The binder covers a surface of its target, a metal-sulfur cluster assembly factor from Betaproteobacteria, made largely of loops, with prolines and aromatic side chains beside a small acidic patch. It is a 73-residue minibinder that meets this surface with two helices.

Target sequence: MENEKAAALIERVRDALRGVVDPEAGINIVELGLVYRIELQAQAVEIDLTMTSPTCPMGEMIEDEARQAVAAVLPDGFAADLHIVWSPPWGPERMSEKARKHFGWDGD

Starting binder sequence: SARERANLLYFRRAIGQLEFYLAQGDPEDLRMALRYGLFMAEYMRDASSPEARRARRRLRRVRREVERALRAQ

The predicted pose of the binder on its target:
Amino acid sequence: MENEKAAALIERVRDALRGVVDPEAGINIVELGLVYRIELQAQAVEIDLTMTSPTCPMGEMIEDEARQAVAAVLPDGFAADLHIVWSPPWGPERMSEKARKHFGWDGD
Amino acid sequence: SARERANLLYFRRAIGQLEFYLAQGDPEDLRMALRYGLFMAEYMRDASSPEARRARRRLRRVRREVERALRAQ
Repeated sequence: MENEKAAALIERVRDALRGVVDPEAGINIVELGLVYRIELQAQAVEIDLTMTSPTCPMGEMIEDEARQAVAAVLPDGFAADLHIVWSPPWGPERMSEKARKHFGWDGD
Repeated sequence: SARERANLLYFRRAIGQLEFYLAQGDPEDLRMALRYGLFMAEYMRDASSPEARRARRRLRRVRREVERALRAQ
């Protein structure tokens, strides 16, 4: 039962993150594979987020939007603990099949 | 074309990422970043613009440094 509640909260958080779009890609950060981890702690949701490159100019905007989106769906008393991580490196293999098709990267 | 522009954008990002990990990275991260660069190079194989040619040259240079670094492990 705790698994079901934890899984439901994690999915609410993931769904909120689908509202965050990388404007250069036109695709949300979940489909891009930028969300490495969502983990429920005692009174916090811990999130590891990355960018398509350390040189991505949209990084601060995406981080701010992600933090706001998660905070909006958390229960009272829960904190959003969001970290930008660079290991492991992001690559196109982390994108959903739908996102790769958007760019035409779905060939062999 | 829009597809060509996207390919170039992400190719440049892959090269910048590779340079970042070359300067800082653990060998496993460096190998993963190299895969991204090579993945994008396939989509840039036939691109003929000056920008694409410059980017391919940049990748060749940084790739040699990466391969040297990985051999030293």

All structures here are computed, and every effect on binding is an estimate that no experiment has tested. Each mutant is made from the running best, initially the starting binder, and compared with it.

## Mutant 1: position 20

Q: What does tyrosine in place of Phe20, on the binder's first helix, do?

A: It gives a predicted loss. Phenylalanine rests against target Pro54 and Trp86, while tyrosine keeps only Pro54. The added hydroxyl may suit this nonpolar spot poorly.

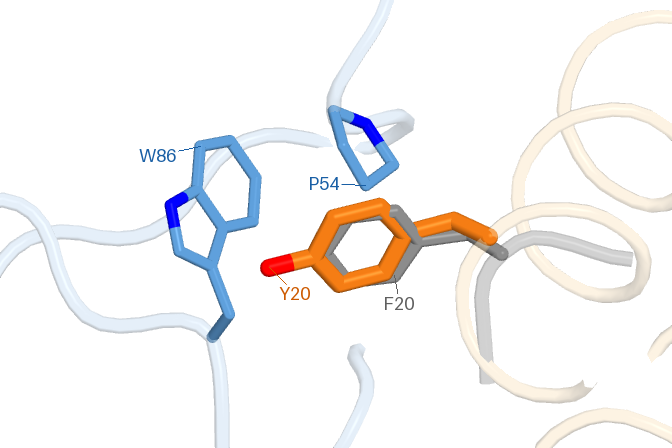
Tyrosine in place of Phe20 near target Pro54 and Trp86, with the old side chain gray, the new one orange and target residues blue. In every panel, a dashed line is a polar contact in that particular model; only those that persist from model to model count as bonds in the text.

## Mutant 2: positions 10 and 39

Q: What about phenylalanine in place of Tyr10, with asparagine in place of Phe39 on the second helix?

A: Predicted binding hardly changes, and neither is kept. Phe10 retains target Thr52, Trp90, Phe103 and Trp105 and adds Ala25, which binder Leu9 also reaches. Asn39 gives up target Pro92 and Trp105. The replacements may be individually harmless or may cancel.

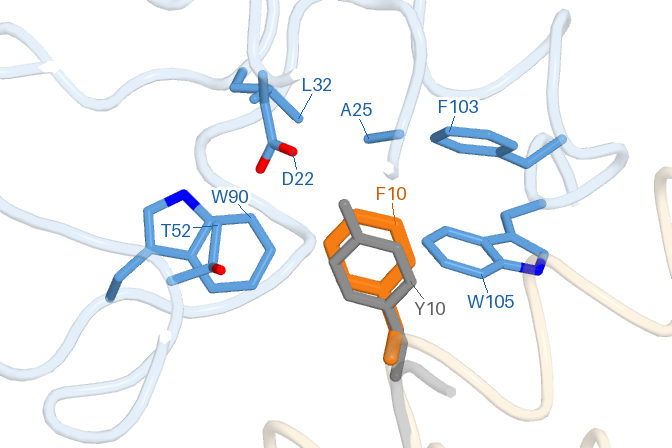
Phenylalanine in place of Tyr10, near target Ala25, Thr52, Trp90, Phe103 and Trp105.

## Mutant 3: position 10

Q: How does isoleucine in place of Tyr10 fare?

A: It is computed to be unfavorable. Isoleucine holds target Phe103 and Trp105 but loses Thr52 and Trp90, and new contacts from binder Arg3 and Asn7 do not compensate. Spanning this site probably takes an aromatic ring.

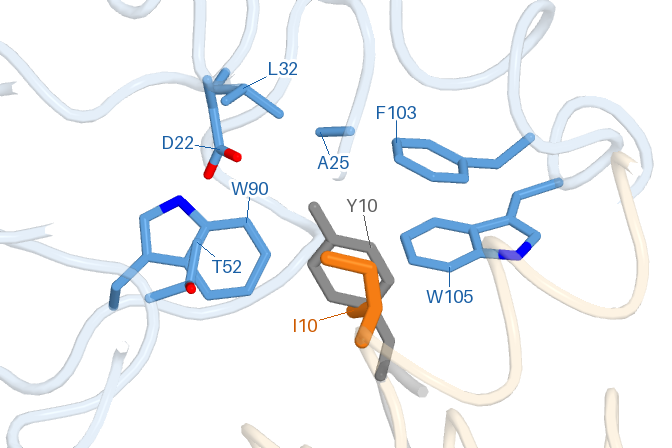
Isoleucine in place of Tyr10, near target Thr52, Trp90, Phe103 and Trp105.

## Mutant 4: positions 21 and 33

Q: What follows from aspartate in place of Tyr21 and arginine in place of Ala33, one on each helix?

A: The predicted loss is large, and the binder cannot be reliably placed. Previously, Tyr21 lies against target Trp86 and Pro89 and hydrogen-bonds to the Trp86 backbone, while binder Ala33 grazes that proline. Losing the ring or crowding in an arginine could be responsible.

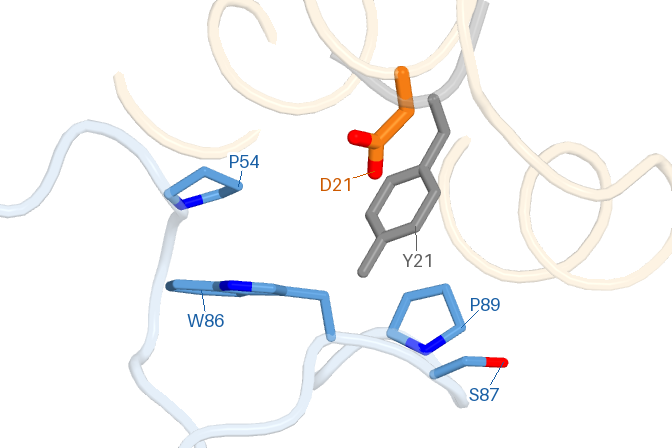
Aspartate in place of Tyr21, overlaid on the earlier pose near target Trp86 and Pro89.

## Mutant 5: positions 9 and 43

Q: What comes of methionine in place of Leu9 on the first helix and arginine in place of Tyr43 on the second?

A: The pair brings a predicted gain and becomes the running best. Met9 touches target Glu24, as leucine does. Arg43 stays against target Trp105 without tyrosine's hydrogen bond to its backbone, and binder Tyr36 gains one to the backbone of target Thr52. Neither replacement can be credited alone.

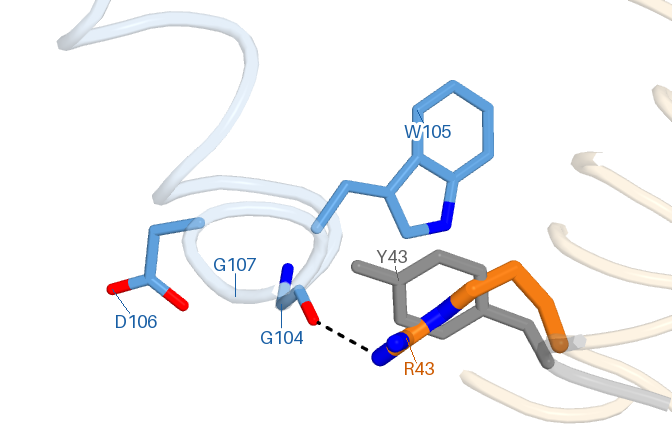
Arginine in place of Tyr43, near target Gly104, Trp105, Asp106 and Gly107.

## Mutant 6: position 36

Q: What does histidine in place of Tyr36, on the second helix, do?

A: A predicted loss results. Histidine keeps target Gly91 and Pro92 but loses Trp90 and the Thr52 hydrogen bond. Its smaller, more polar ring probably fills the site less well.

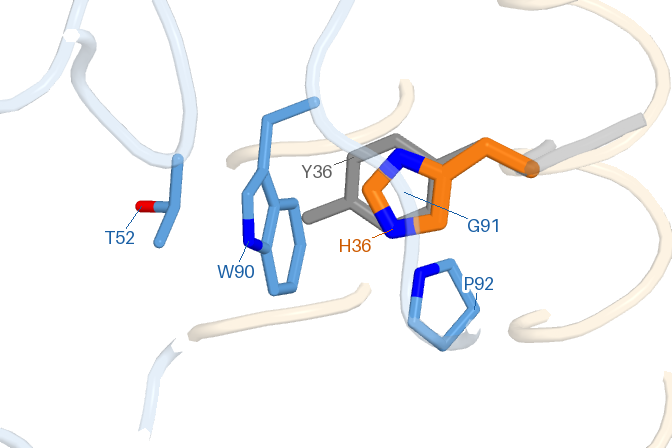
Histidine in place of Tyr36, near target Thr52, Trp90, Gly91 and Pro92.

## Mutant 7: position 20

Q: How does methionine in place of Phe20 compare?

A: The replacement is computed to be unfavorable. Both side chains meet target Pro54 and Trp86, though binder Tyr36 loses its bond to target Thr52. A flat ring may fit here better than a flexible chain.

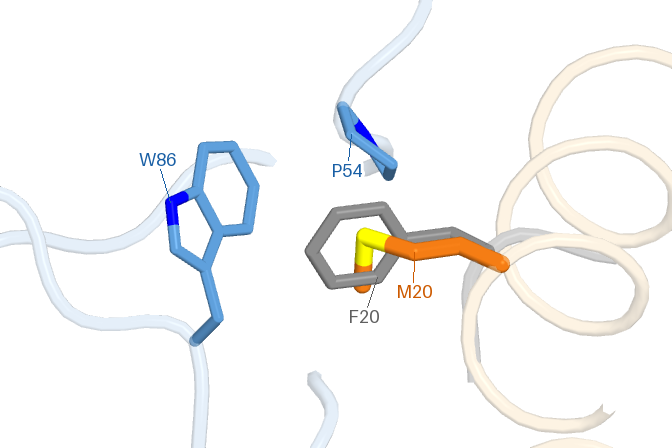
Methionine in place of Phe20, beside target Pro54 and Trp86.

## Mutant 8: positions 36 and 43

Q: What happens with valine in place of Tyr36 and leucine in place of Arg43?

A: Together they cause a large predicted loss. Val36, like histidine, loses target Trp90 and the Thr52 bond, while Leu43 still meets target Trp105. The missing ring is a plausible cause, but leucine may contribute.

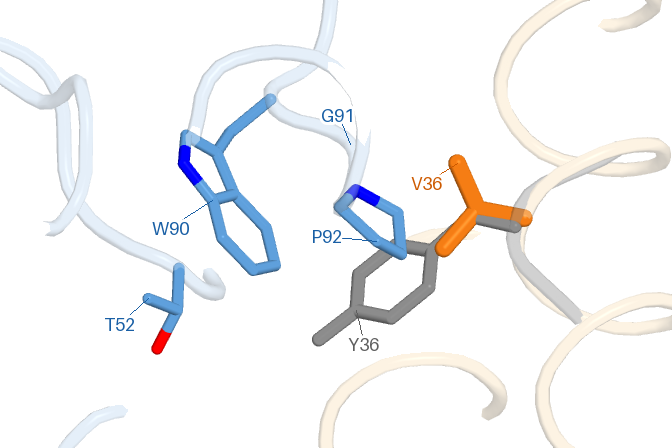
Valine in place of Tyr36, near target Thr52, Trp90, Gly91 and Pro92.

## Mutant 9: positions 3 and 7

Q: Early in the first helix, what do phenylalanine in place of Arg3 and leucine in place of Asn7 do?

A: They are computed to be strongly unfavorable. Position 3 still touches target Phe103, but Leu7 trades a hydrogen bond to target Trp105 for nonpolar contact. Binder Tyr36 also loses its bond to target Thr52. Polarity may matter at either replaced position.

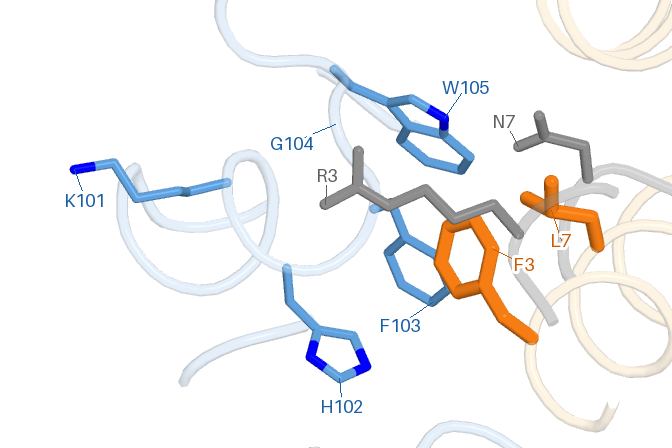
Phenylalanine in place of Arg3 and leucine in place of Asn7, near target Lys101 through Trp105.

## Mutant 10: position 7

Q: What about valine in place of Asn7?

A: This is a predicted loss. Valine cannot form the hydrogen bond to target Trp105 and only brushes it, and binder Tyr36 again loses its bond to target Thr52. Both mutants at position 7 suggest that a polar partner for the tryptophan helps.

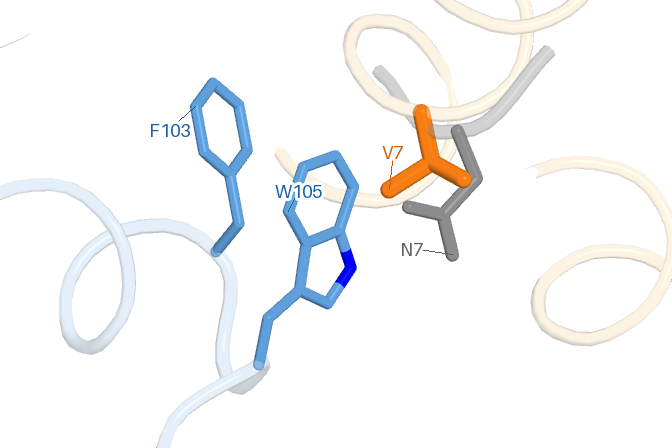
Valine in place of Asn7, beside target Phe103 and Trp105.

## Mutant 11: positions 10 and 39

Q: How do alanine in place of Tyr10 and tyrosine in place of Phe39 fare?

A: They give a large predicted loss, with no dependable model of the complex. Alanine removes the ring that spans target Thr52, Trp90, Phe103 and Trp105, probably leaving a gap. The effect of binder Tyr39 cannot be separated.

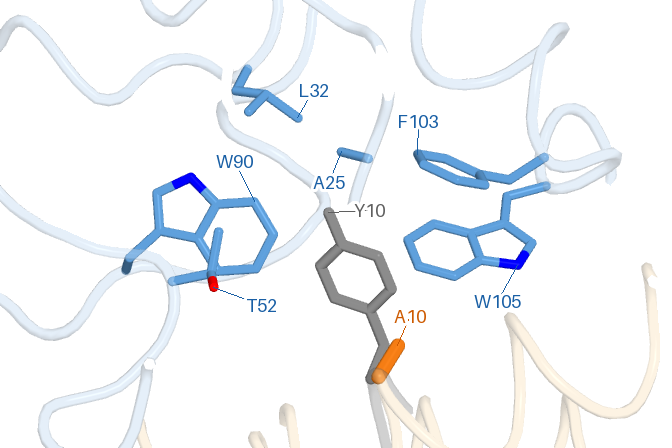
Alanine in place of Tyr10, overlaid on the earlier pose near target Thr52, Trp90, Phe103 and Trp105.

## Mutant 12: position 17

Q: What does alanine in place of Gln17, on the first helix, do?

A: It is computed to be strongly favorable and joins Met9 and Arg43 in the running best. Glutamine contacts target Pro54 and hydrogen-bonds to the Trp90 backbone, whereas alanine only skims target Ser53 and Pro54. These contacts do not explain the gain. Perhaps the small, helix-favoring residue lets its neighbors settle better.

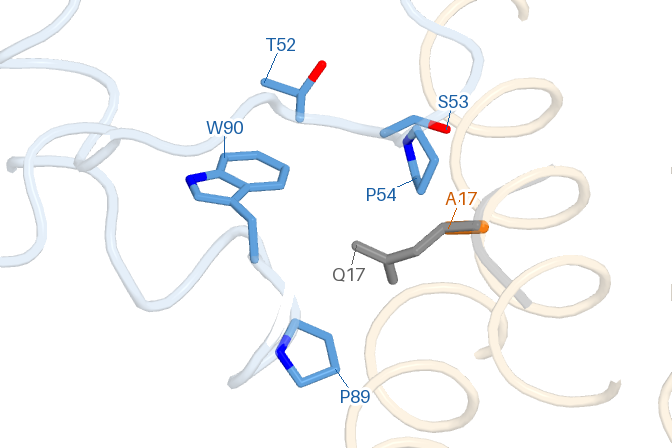
Alanine in place of Gln17, near target Ser53, Pro54 and Trp90.

## Mutant 13: position 6

Q: How does threonine in place of Ala6, on the same helix, compare?

A: It is computed to be about neutral and is not kept. Either residue touches target Phe103. Binder Ala17 gains packing against target Ser53, while binder Arg3 loses target Phe103 and a hydrogen bond to the Lys101 backbone, possibly an even trade.

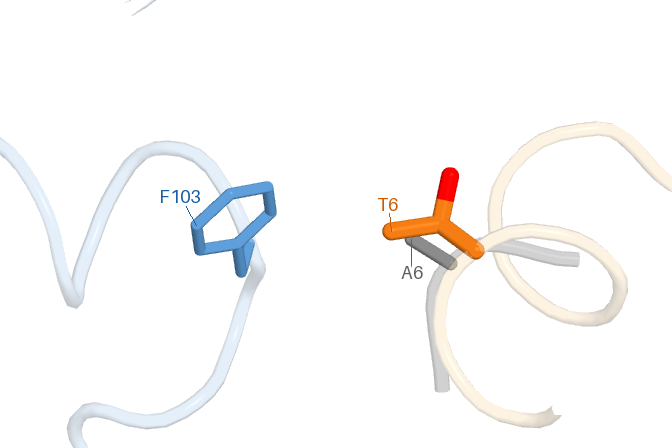
Threonine in place of Ala6, beside target Phe103.

## Mutant 14: position 36

Q: What follows from phenylalanine in place of Tyr36?

A: The prediction is essentially unchanged, so tyrosine stays. Phenylalanine loses target Gly91 and the Thr52 bond but keeps Trp90 and Pro92. Set beside histidine and valine, this suggests that reaching target Trp90 matters more than the hydrogen bond.

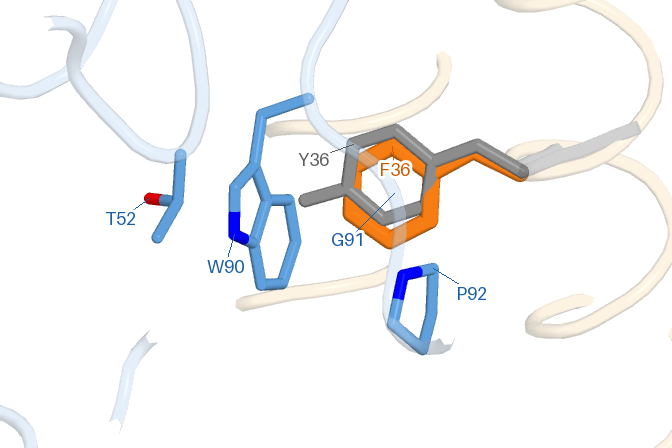
Phenylalanine in place of Tyr36, near target Thr52, Trp90, Gly91 and Pro92.

## Mutant 15: positions 17 and 29

Q: What about valine in place of Ala17, with arginine in place of Asp29 on the second helix?

A: A large predicted loss follows, and the binder's placement becomes uncertain. In the running best, Asp29 hydrogen-bonds to target Ser87 and touches Pro89. A long, positive side chain could disrupt this, or branched valine could crowd position 17.

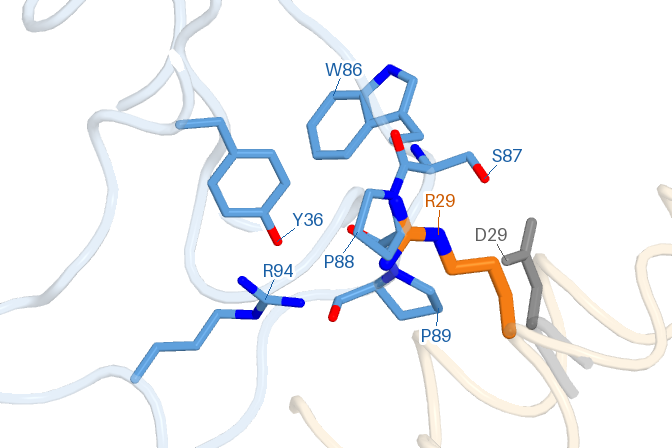
Arginine in place of Asp29, overlaid on the earlier pose near target Ser87, Pro89 and Arg94.

## Mutant 16: position 43

Q: How does asparagine in place of Arg43 fare?

A: It is computed to be unfavorable. Arginine lies against target Trp105, which asparagine scarcely reaches, probably because it is too short. Binder Arg3 also loses its bond to target Lys101.

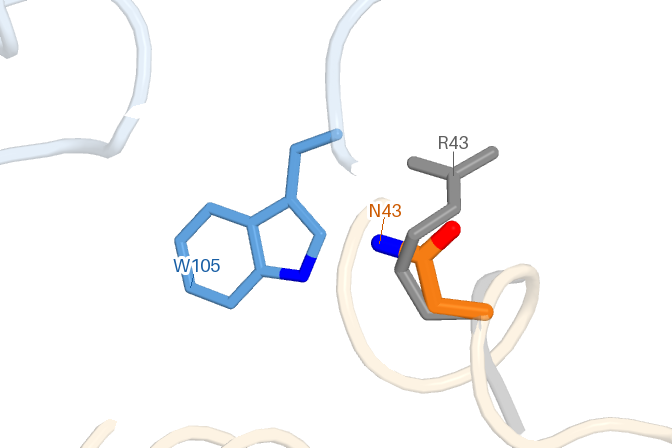
Asparagine in place of Arg43, beside target Trp105.

## What this target wants

The overall best design carries methionine in place of Leu9, alanine in place of Gln17 and arginine in place of Tyr43, for a large predicted gain over the start and a confidently modeled interface.

Final binder sequence: SARERANLMYFRRAIGALEFYLAQGDPEDLRMALRYGLFMAERMRDASSPEARRARRRLRRVRREVERALRAQ

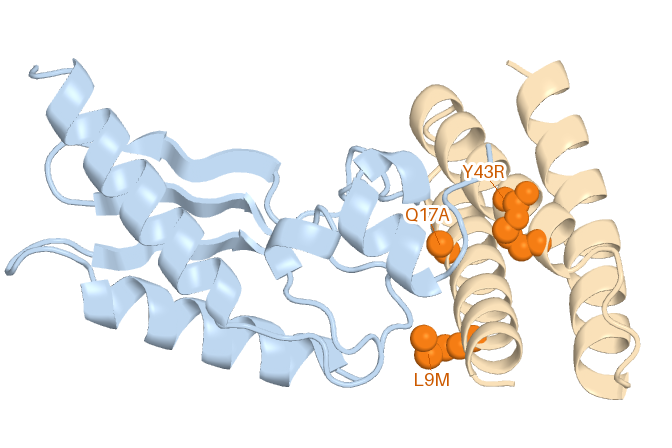
The whole final complex, with the target pale blue, the binder pale orange and side chains that differ from the start as orange spheres.

The predictions favor aromatic rings against the target's prolines and tryptophans: tyrosine or possibly phenylalanine at binder position 10, phenylalanine at 20, and either at 36. Binder Tyr21 and Asp29 meet the target loop from Trp86 to Pro89 and seem worth keeping, though each is changed only in a pair. Binder Arg13 forms salt bridges with target Asp22 and Glu24, and binder Met32 and Met40 add packing, but these are never varied.

Around target Trp105, the models favor a hydrogen-bonding asparagine at binder position 7 and a long side chain at 43, with arginine there favored jointly with methionine at 9. At 17 they prefer small alanine to glutamine, despite the lost hydrogen bond. They argue against smaller side chains at 10 or non-phenyl ones at 36, tyrosine or methionine at 20, and nonpolar residues at 7.